Nanobody substitutions against an Ascaridoidea lipocalin

A tryptophan, set in a β-strand with its broad indole ring, was the most distinctive residue of the site examined on this Ascaridoidea lipocalin. All structures and binding outcomes here were computed, and none was measured.

Target: MRMLLASIICLMMVLESSSPCKIMLTIISKTVNPFLFQAIVPAIRVKTAITEFVYKEQTRVTVVEGMKCHEKRWILKTWKKLGSQWVAAKERRMKLDGNGRLNITVFDNYVPILYSRMGIVCSFGPC

Starting nanobody: EVQLVESGGGLVQPGGSLRLSCAASGRISSDFNLGWYRQAPGKGRELVAGIDGADGDTGYADSVKGRFTISRDNAKNTLYLQMNSLRPEDTAVYYCAFSRLTKTGGIYTSIYYWGQGTLVTVSS

Predicted structure:
């Protein structure tokens, strides 16, 4: 009984350590204000390209792919325009993992909000 | 470096139409945002319409939605703004702009390439 439970626990740990993640991020502007966006995924040492949004309803798509993406919190960052320069605006941190699609919306206050998701688990932050 | 030349502005009656053109010299890459802006007397410059350089997605200011159409002709390296059902409040200097993001010394900056502007006057 104890050896069987230890084997099951070990097998479950091995299966979880081989958990791939593949997340299609869709970023949607709901503001007339220009902003920059970046997602940082520290667990897999990934930073998305920093992309500029300049008109309302502008949409950009990127894909994050790796293993055990939830092991560290993701960082979703925005910048706002100050003259010709960009300054940090808002930052949200949460654990994300799964295989699917995630829509992130940015409003006039520059806060990136998880608008909708399919196949994505979100925890340890504002979900 | 990109240089932009605008044309098509003029005087038109309310309800009329105009088509603005913006001829670009130089290479336009997929990382550019392209757009038309306008500035009325005593007001700030506002985005009127934008088009994504990569996938051609478009967006409009609420005040022009359904009346204005942005488009591009890649073969001619030209950006267009079709303006229909013009109103007196559309009177402004119209500018085309291309922009891209750059990073210098740890600071992010948008580089804008502007045309000289073309005046649109809507008056009865």
């Amino acid at each position: 009984m104890r050896m069987l439970l230890a084997s099951i626990i070990c097998l479950m740990m091995v299966l979880e350590s081989s958990s791939p993640c593949k997340i299609m991020l869709t970023i949607i502007s709901k503001t007339v204000n220009p902003f920059l966006f970046q997602a940082i995924v520290p667990a897999i040492r990934v930073k998305t390209a920093i992309t500029e949004f300049v008109y309302k309803e502008q949409t950009r798509v990127t894909v994050v792919e790796g293993m055990k993406c939830h092991e560290k919190r993701w960082i979703l960052k925005t910048w706002k325009k100050l003259g010709s320069q960009w300054v940090a605006a808002k930052e949200r941190r949460m654990k994300l993992d799964g295989n699917g699609r995630l829509n992130i919306t940015v409003f006039d206050n520059y806060v990136p909000i998880l608008y909708s998701r399919m196949g994505i688990v979100c925890s340890f932050g504002p979900c | 470096e990109v240089q932009l030349v605008e044309s098509g502005g003029g005087l038109v009656q309310p309800g009329g139409s105009l088509r603005l053109s913006c001829a670009a010299s130089g290479r336009i890459s997929s990382d550019f945002n392209l757009g038309w802006y306008r500035q009325a007397p005593g007001k700030g410059r506002e985005l009127v319409a934008g088009i994504d350089g990569a996938d051609g997605d478009t967006g409009y200011a609420d005040s022009v939605k359904g009346r204005f159409t942005i488009s591009r002709d890649n073969a001619k390296n030209t950006l267009y703004l079709q303006m229909n059902s013009l109103r007196p409040e559309d009177t402004a200097v119209y500018y085309c702009a291309f922009s891209r993001l750059t990073k210098t010394g740890g600071i992010y900056t948008s580089i804008y390439y502007w045309g000289q502007g073309t005046l649109v006057t809507v008056s009865s």

Numbering runs sequentially along each chain, without an antibody scheme. Each mutant was compared with the template, the best design up to that point.

With N33Y/I51K/S110N, predicted binding weakened. These substitutions spanned the binder's three CDR loops. Neither the start nor the mutant docked convincingly, so contacts offered no explanation, and the start remained the template.

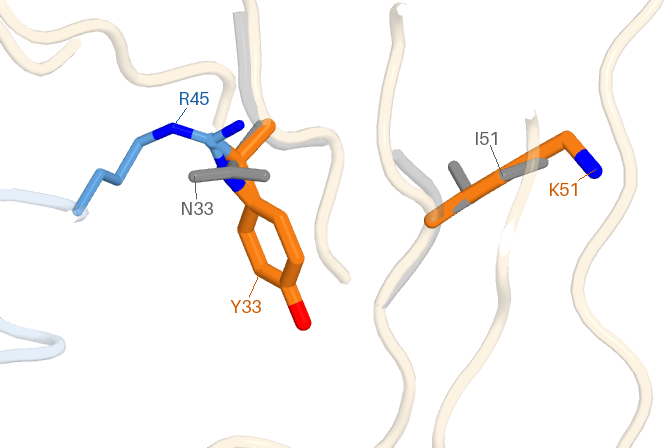
N33Y and I51K near target Arg45, with the old binder laid onto the new pose; old side chains are gray, new ones orange and target residues blue. Only one of the repeated predictions is pictured each time, with dashes for its possible hydrogen bonds; the description keeps to bonds found in a majority of the models.

D57S on the binder raised predicted binding and became the template. A credible pose emerged, with CDR2 Ser57 making a backbone hydrogen bond to target Tyr55. Removing a negative charge near target Glu57 may have helped, as may serine's smaller size.

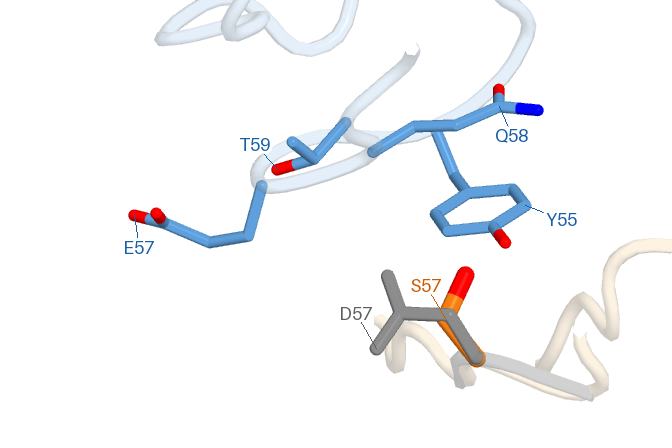
D57S with target Tyr55, Glu57, Gln58 and Thr59.

S110K appeared to impair modelled binding severely and was dropped. CDR3 Ser110 had hydrogen-bonded to target Glu52 and Trp86, whereas the mutant had no reliable pose. Although lysine could in principle pair with glutamate, it was probably too long to replace a closely fitted hydroxyl.

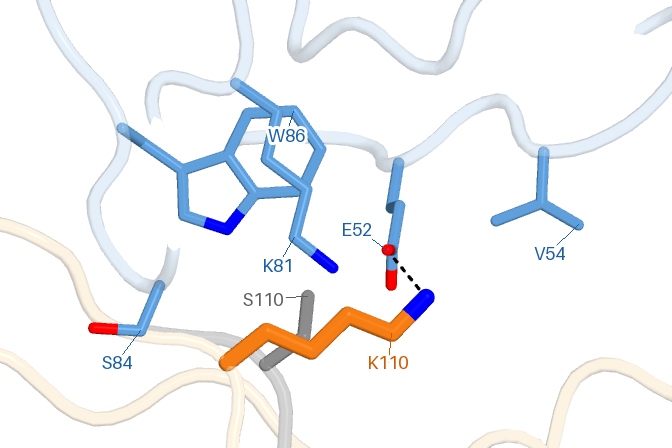
S110K with target Glu52, Lys81, Ser84 and Trp86.

N33S/S99A/Y112M was predicted to be strongly affinity-reducing, and no dependable pose remained. In the template, CDR1 Asn33 lay against target Val54 and hydrogen-bonded to Gln58 and Arg60. In CDR3, Ser99 grazed target Glu52 and Tyr112 hydrogen-bonded to Lys81. Shortening the amide and removing both hydroxyls could each have contributed.

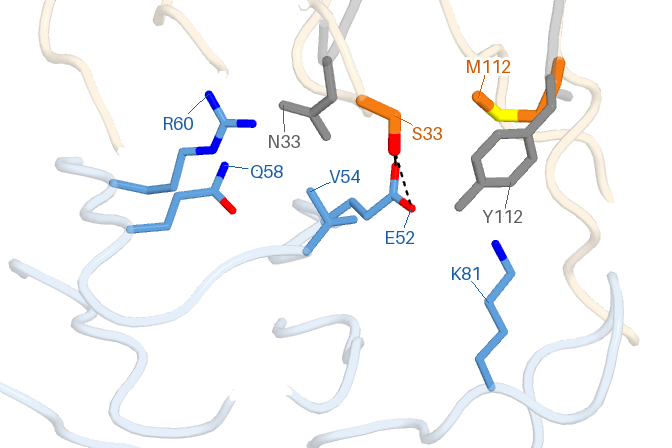
N33S and Y112M with target Glu52, Val54, Gln58, Arg60 and Lys81.

With D52G/L101I/Y112F, predicted binding weakened and the pose became uncertain. CDR2 Asp52 had formed a salt bridge with target Arg60, which glycine cannot make. CDR3 Leu101 had nestled against target Leu36, Ile50 and Trp86, where isoleucine's branching might fit differently. Phenylalanine lacked the hydroxyl that binder Tyr112 offered target Lys81. These effects could not be separated.

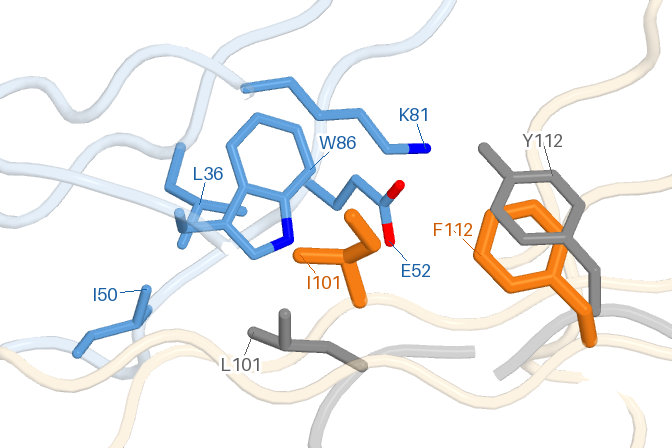
L101I and Y112F laid onto the earlier pose, with target Leu36, Ile50, Lys81 and Trp86.

S57M on the binder lowered predicted binding and left no trustworthy pose. Methionine could in principle have kept the backbone hydrogen bond to target Tyr55. Since aspartate had also fared worse than serine, the position seemed to prefer a small, neutral side chain.

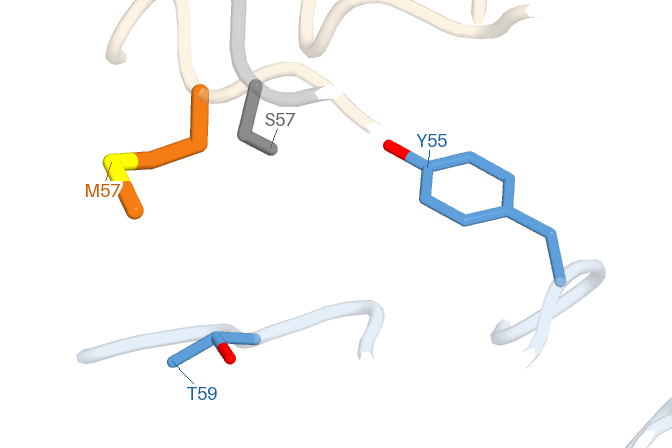
S57M with target Tyr55 and Thr59.

N33Y/D52Q/R100G appeared to impair modelled binding, again without a settled pose. Tyrosine replaced the compact binder amide that reached target Gln58 and Arg60, and glutamine removed the charge paired with Arg60. CDR3 Arg100 had only brushed target Glu52, so the other substitutions were likelier causes, though neither was isolated.

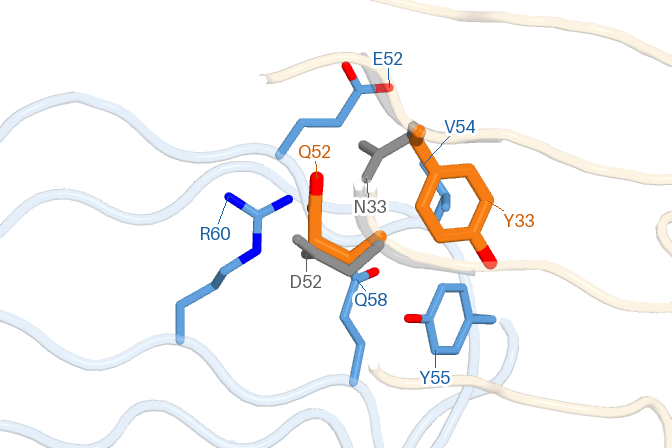
N33Y and D52Q laid onto the earlier pose, with target Val54, Tyr55, Gln58 and Arg60.

T109S/S110F was predicted to be strongly affinity-reducing, and docking became unreliable. CDR3 Thr109 had rested on target Ser84. Phenylalanine could not reproduce the side-chain hydrogen bonding of binder Ser110, whose partners were target Glu52 and Trp86. The result agreed with S110K in suggesting little room there, although T109S may have contributed.

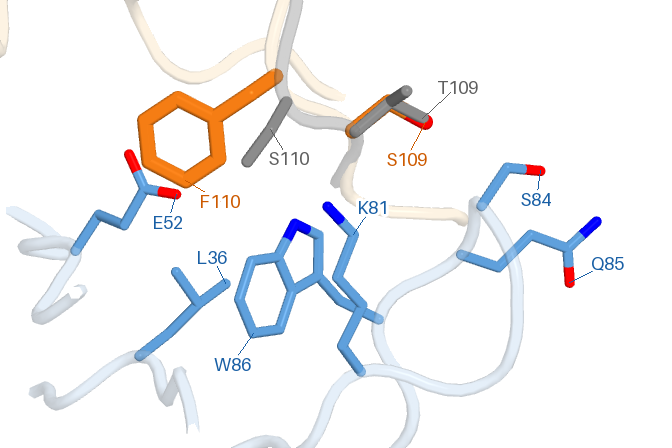
T109S and S110F with target Glu52, Ser84, Gln85 and Trp86.

With D52K/Y108S, predicted binding weakened sharply and no convincing pose was found. Lysine put a positive charge where the binder had paired with target Arg60. Serine removed the ring of CDR3 Tyr108, which had covered target Leu36, Ile50, Trp79 and Trp86. Either loss could have been costly.

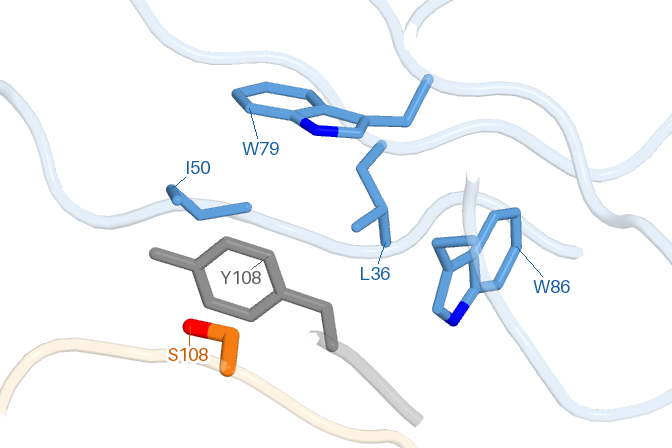
Y108S laid onto the earlier pose, with target Leu36, Ile50, Trp79 and Trp86.

F32Y on the binder raised predicted binding and joined the template. CDR1 Phe32 had made no persistent contact, and tyrosine only grazed target Arg60. Meanwhile, binder Ala54 settled against Arg60 and binder Asp55 hydrogen-bonded to target Thr59, while binder Asn33 lost its bond to Arg60. The benefit may therefore have come from a small resettling of the loops.

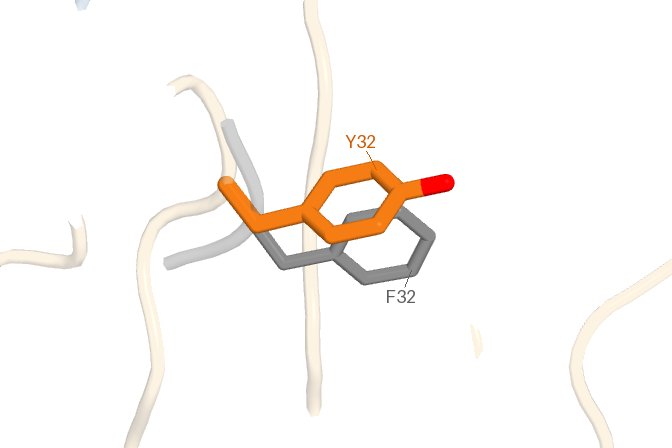
F32Y, with no target residue close enough to be drawn.

I28T/A54V appeared to improve modelled binding and was carried forward. CDR1 position 28 made no lasting contact with either side chain. In CDR2, valine kept alanine's contact with target Arg60, perhaps offering more surface to its aliphatic stem. Binder Asp55 also leaned on Arg60 and traded its hydrogen bond to target Thr59 for one to the Val61 backbone. Neither substitution was tested alone.

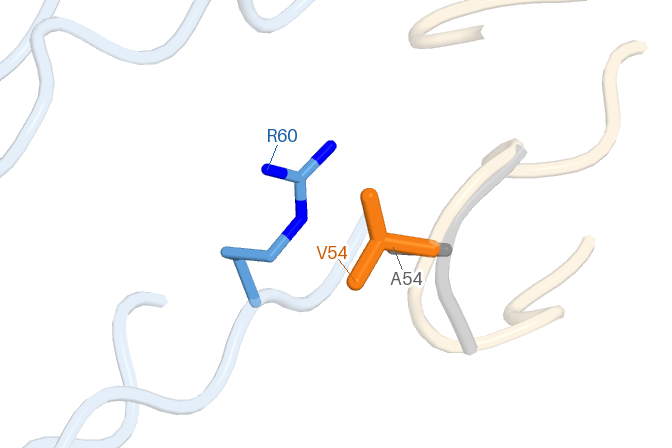
A54V with target Arg60.

T28I/D55N was predicted to be roughly affinity-neutral, so the template stood. Binder position 28 still had no stable contact. CDR2 Asn55 bonded to the backbone of target Thr59, replacing aspartate's contacts with Arg60 and Val61. Binder Asp52 gained packing against Arg60, but binder Ser57 lost its hold on Thr59. Gains and losses may have cancelled.

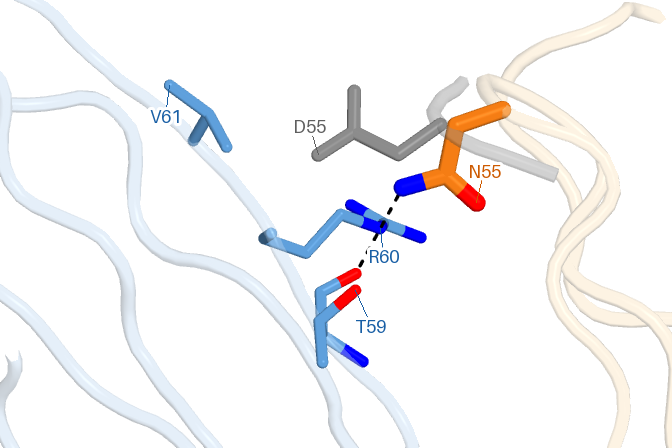
D55N with target Thr59, Arg60 and Val61.

With G53W/D55N/T102V, predicted binding improved, and this mutant became the template. Binder Asn55 again switched to the target Thr59 backbone, while positions 53 in CDR2 and 102 in CDR3 made no sustained contact before or after. Binder Tyr32 gained a hydrogen bond to the target Glu52 backbone, but binder Asp52 lost one to Gln58 and binder Val54 left Arg60. D55N had brought no gain in the previous combination, so an indirect effect on loop shape was plausible, though the contacts did not establish it.

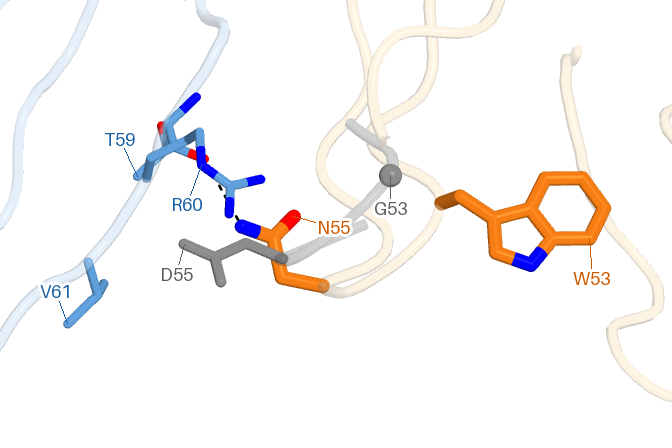
G53W and D55N with target Thr59, Arg60 and Val61.

Y32K/G50R/S57P on the binder lowered predicted binding sharply. CDR2 Gly50 had just skimmed target Tyr55, and arginine gained a salt bridge to target Glu52 and packing against target Val54. However, the pose shifted. Binder Lys32 lost tyrosine's contacts with Glu52 and Arg60, and binder Asn33 let go of target Glu52, Val54 and Gln58. Binder Pro57, lacking a backbone NH, kept neither of serine's bonds to target Tyr55 and Thr59. The new salt bridge apparently could not repay these losses.

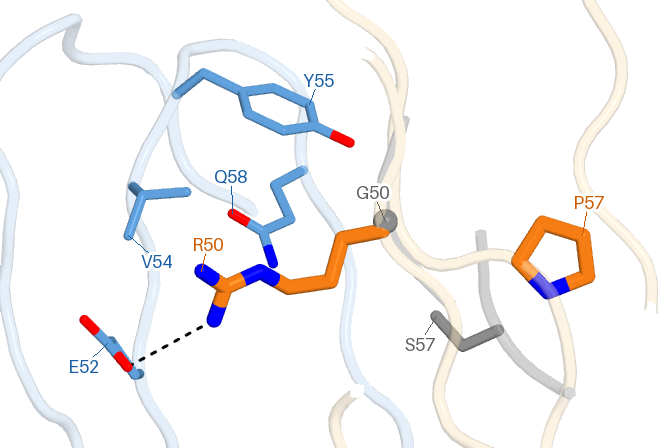
G50R and S57P with target Glu52, Val54, Tyr55 and Gln58, the old binder laid onto the new pose.

Y32T/S57L/L101A appeared to impair modelled binding severely, leaving no credible pose. Threonine removed the binder ring lying against target Arg60, leucine added bulk beside target Tyr55 and Thr59, and alanine shortened the side chain that reached target Leu36 and Ile50. Each was a plausible cause.

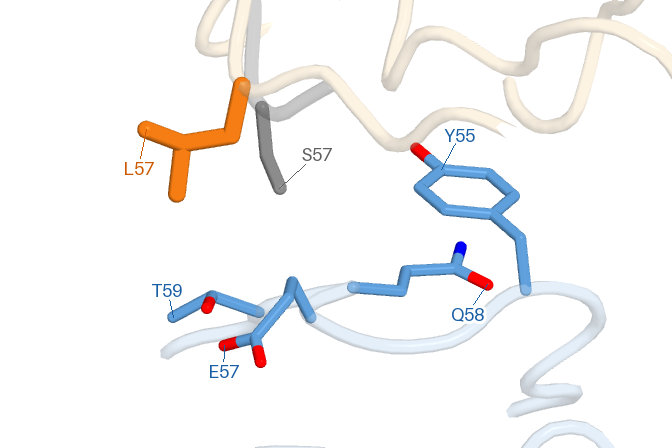
S57L laid onto the earlier pose, with target Tyr55, Glu57, Gln58 and Thr59.

Y108V was predicted to be affinity-reducing and was not kept. Valine preserved the binder's main-chain hydrogen bond with target Trp86 and its packing against Leu36 and Trp86, but no longer reached Ile50 or Trp79. Binder Leu101 gained contact with target Glu52. Spanning the whole hydrophobic patch seemed to require a larger side chain.

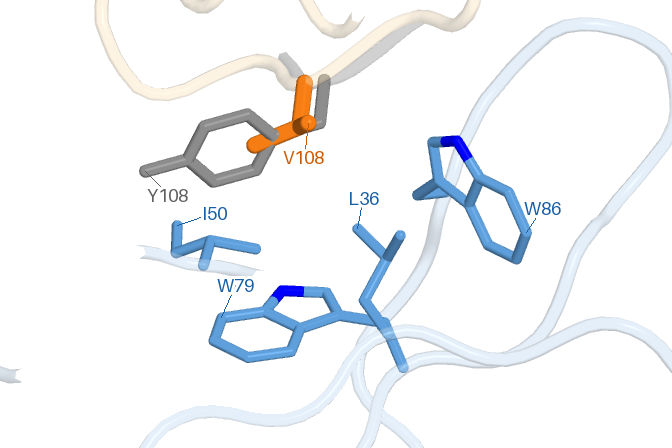
Y108V with target Leu36, Ile50, Trp79 and Trp86.

The best design carried I28T/F32Y/G53W/A54V/D55N/D57S/T102V. It had a confidently modelled interface and far better predicted binding than the start.

Final nanobody: EVQLVESGGGLVQPGGSLRLSCAASGRTSSDYNLGWYRQAPGKGRELVAGIDWVNGSTGYADSVKGRFTISRDNAKNTLYLQMNSLRPEDTAVYYCAFSRLVKTGGIYTSIYYWGQGTLVTVSS

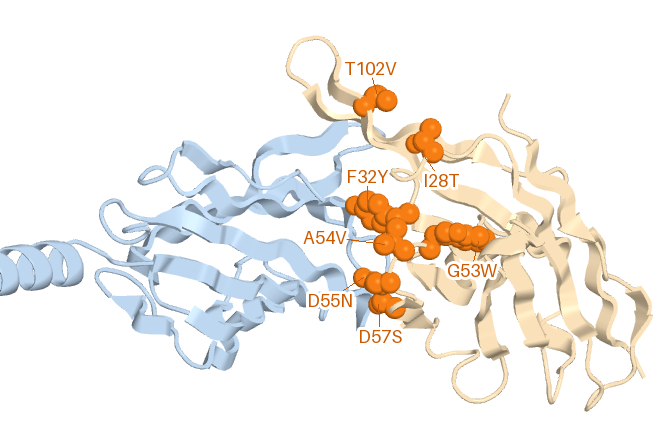
The final complex, with the target pale blue, the binder pale orange and side chains differing from the start as orange spheres.

The predictions favored a CDR3 that covered target Leu36, Ile50, Trp79 and Trp86, using a large aromatic at binder position 108 supported by Leu101. Binder Tyr108 and Ser110 paired their backbones with target Trp86 and Ser84, while binder Ile107 and Thr109 rested on Gln85 and Ser84. Small hydroxyl side chains at binder positions 99 and 110 suited target Glu52.

Along the target stretch from Glu52 to Arg60, the models favored Tyr32 and the compact amide of Asn33 in CDR1. In CDR2, they favored an acidic Asp52 opposite target Arg60 and a small, neutral Ser57 beside target Tyr55 and Thr59. Framework Leu47 also met Tyr55, and binder Asn55 bonded to Thr59, though its own benefit was unproven.

The clearest things to avoid in these predictions were bulk at binder positions 57 and 110 and a smaller side chain at 108. Replacing binder Tyr32, Asn33, Asp52 or Leu101 also looked unfavorable, but that evidence came only from combined substitutions.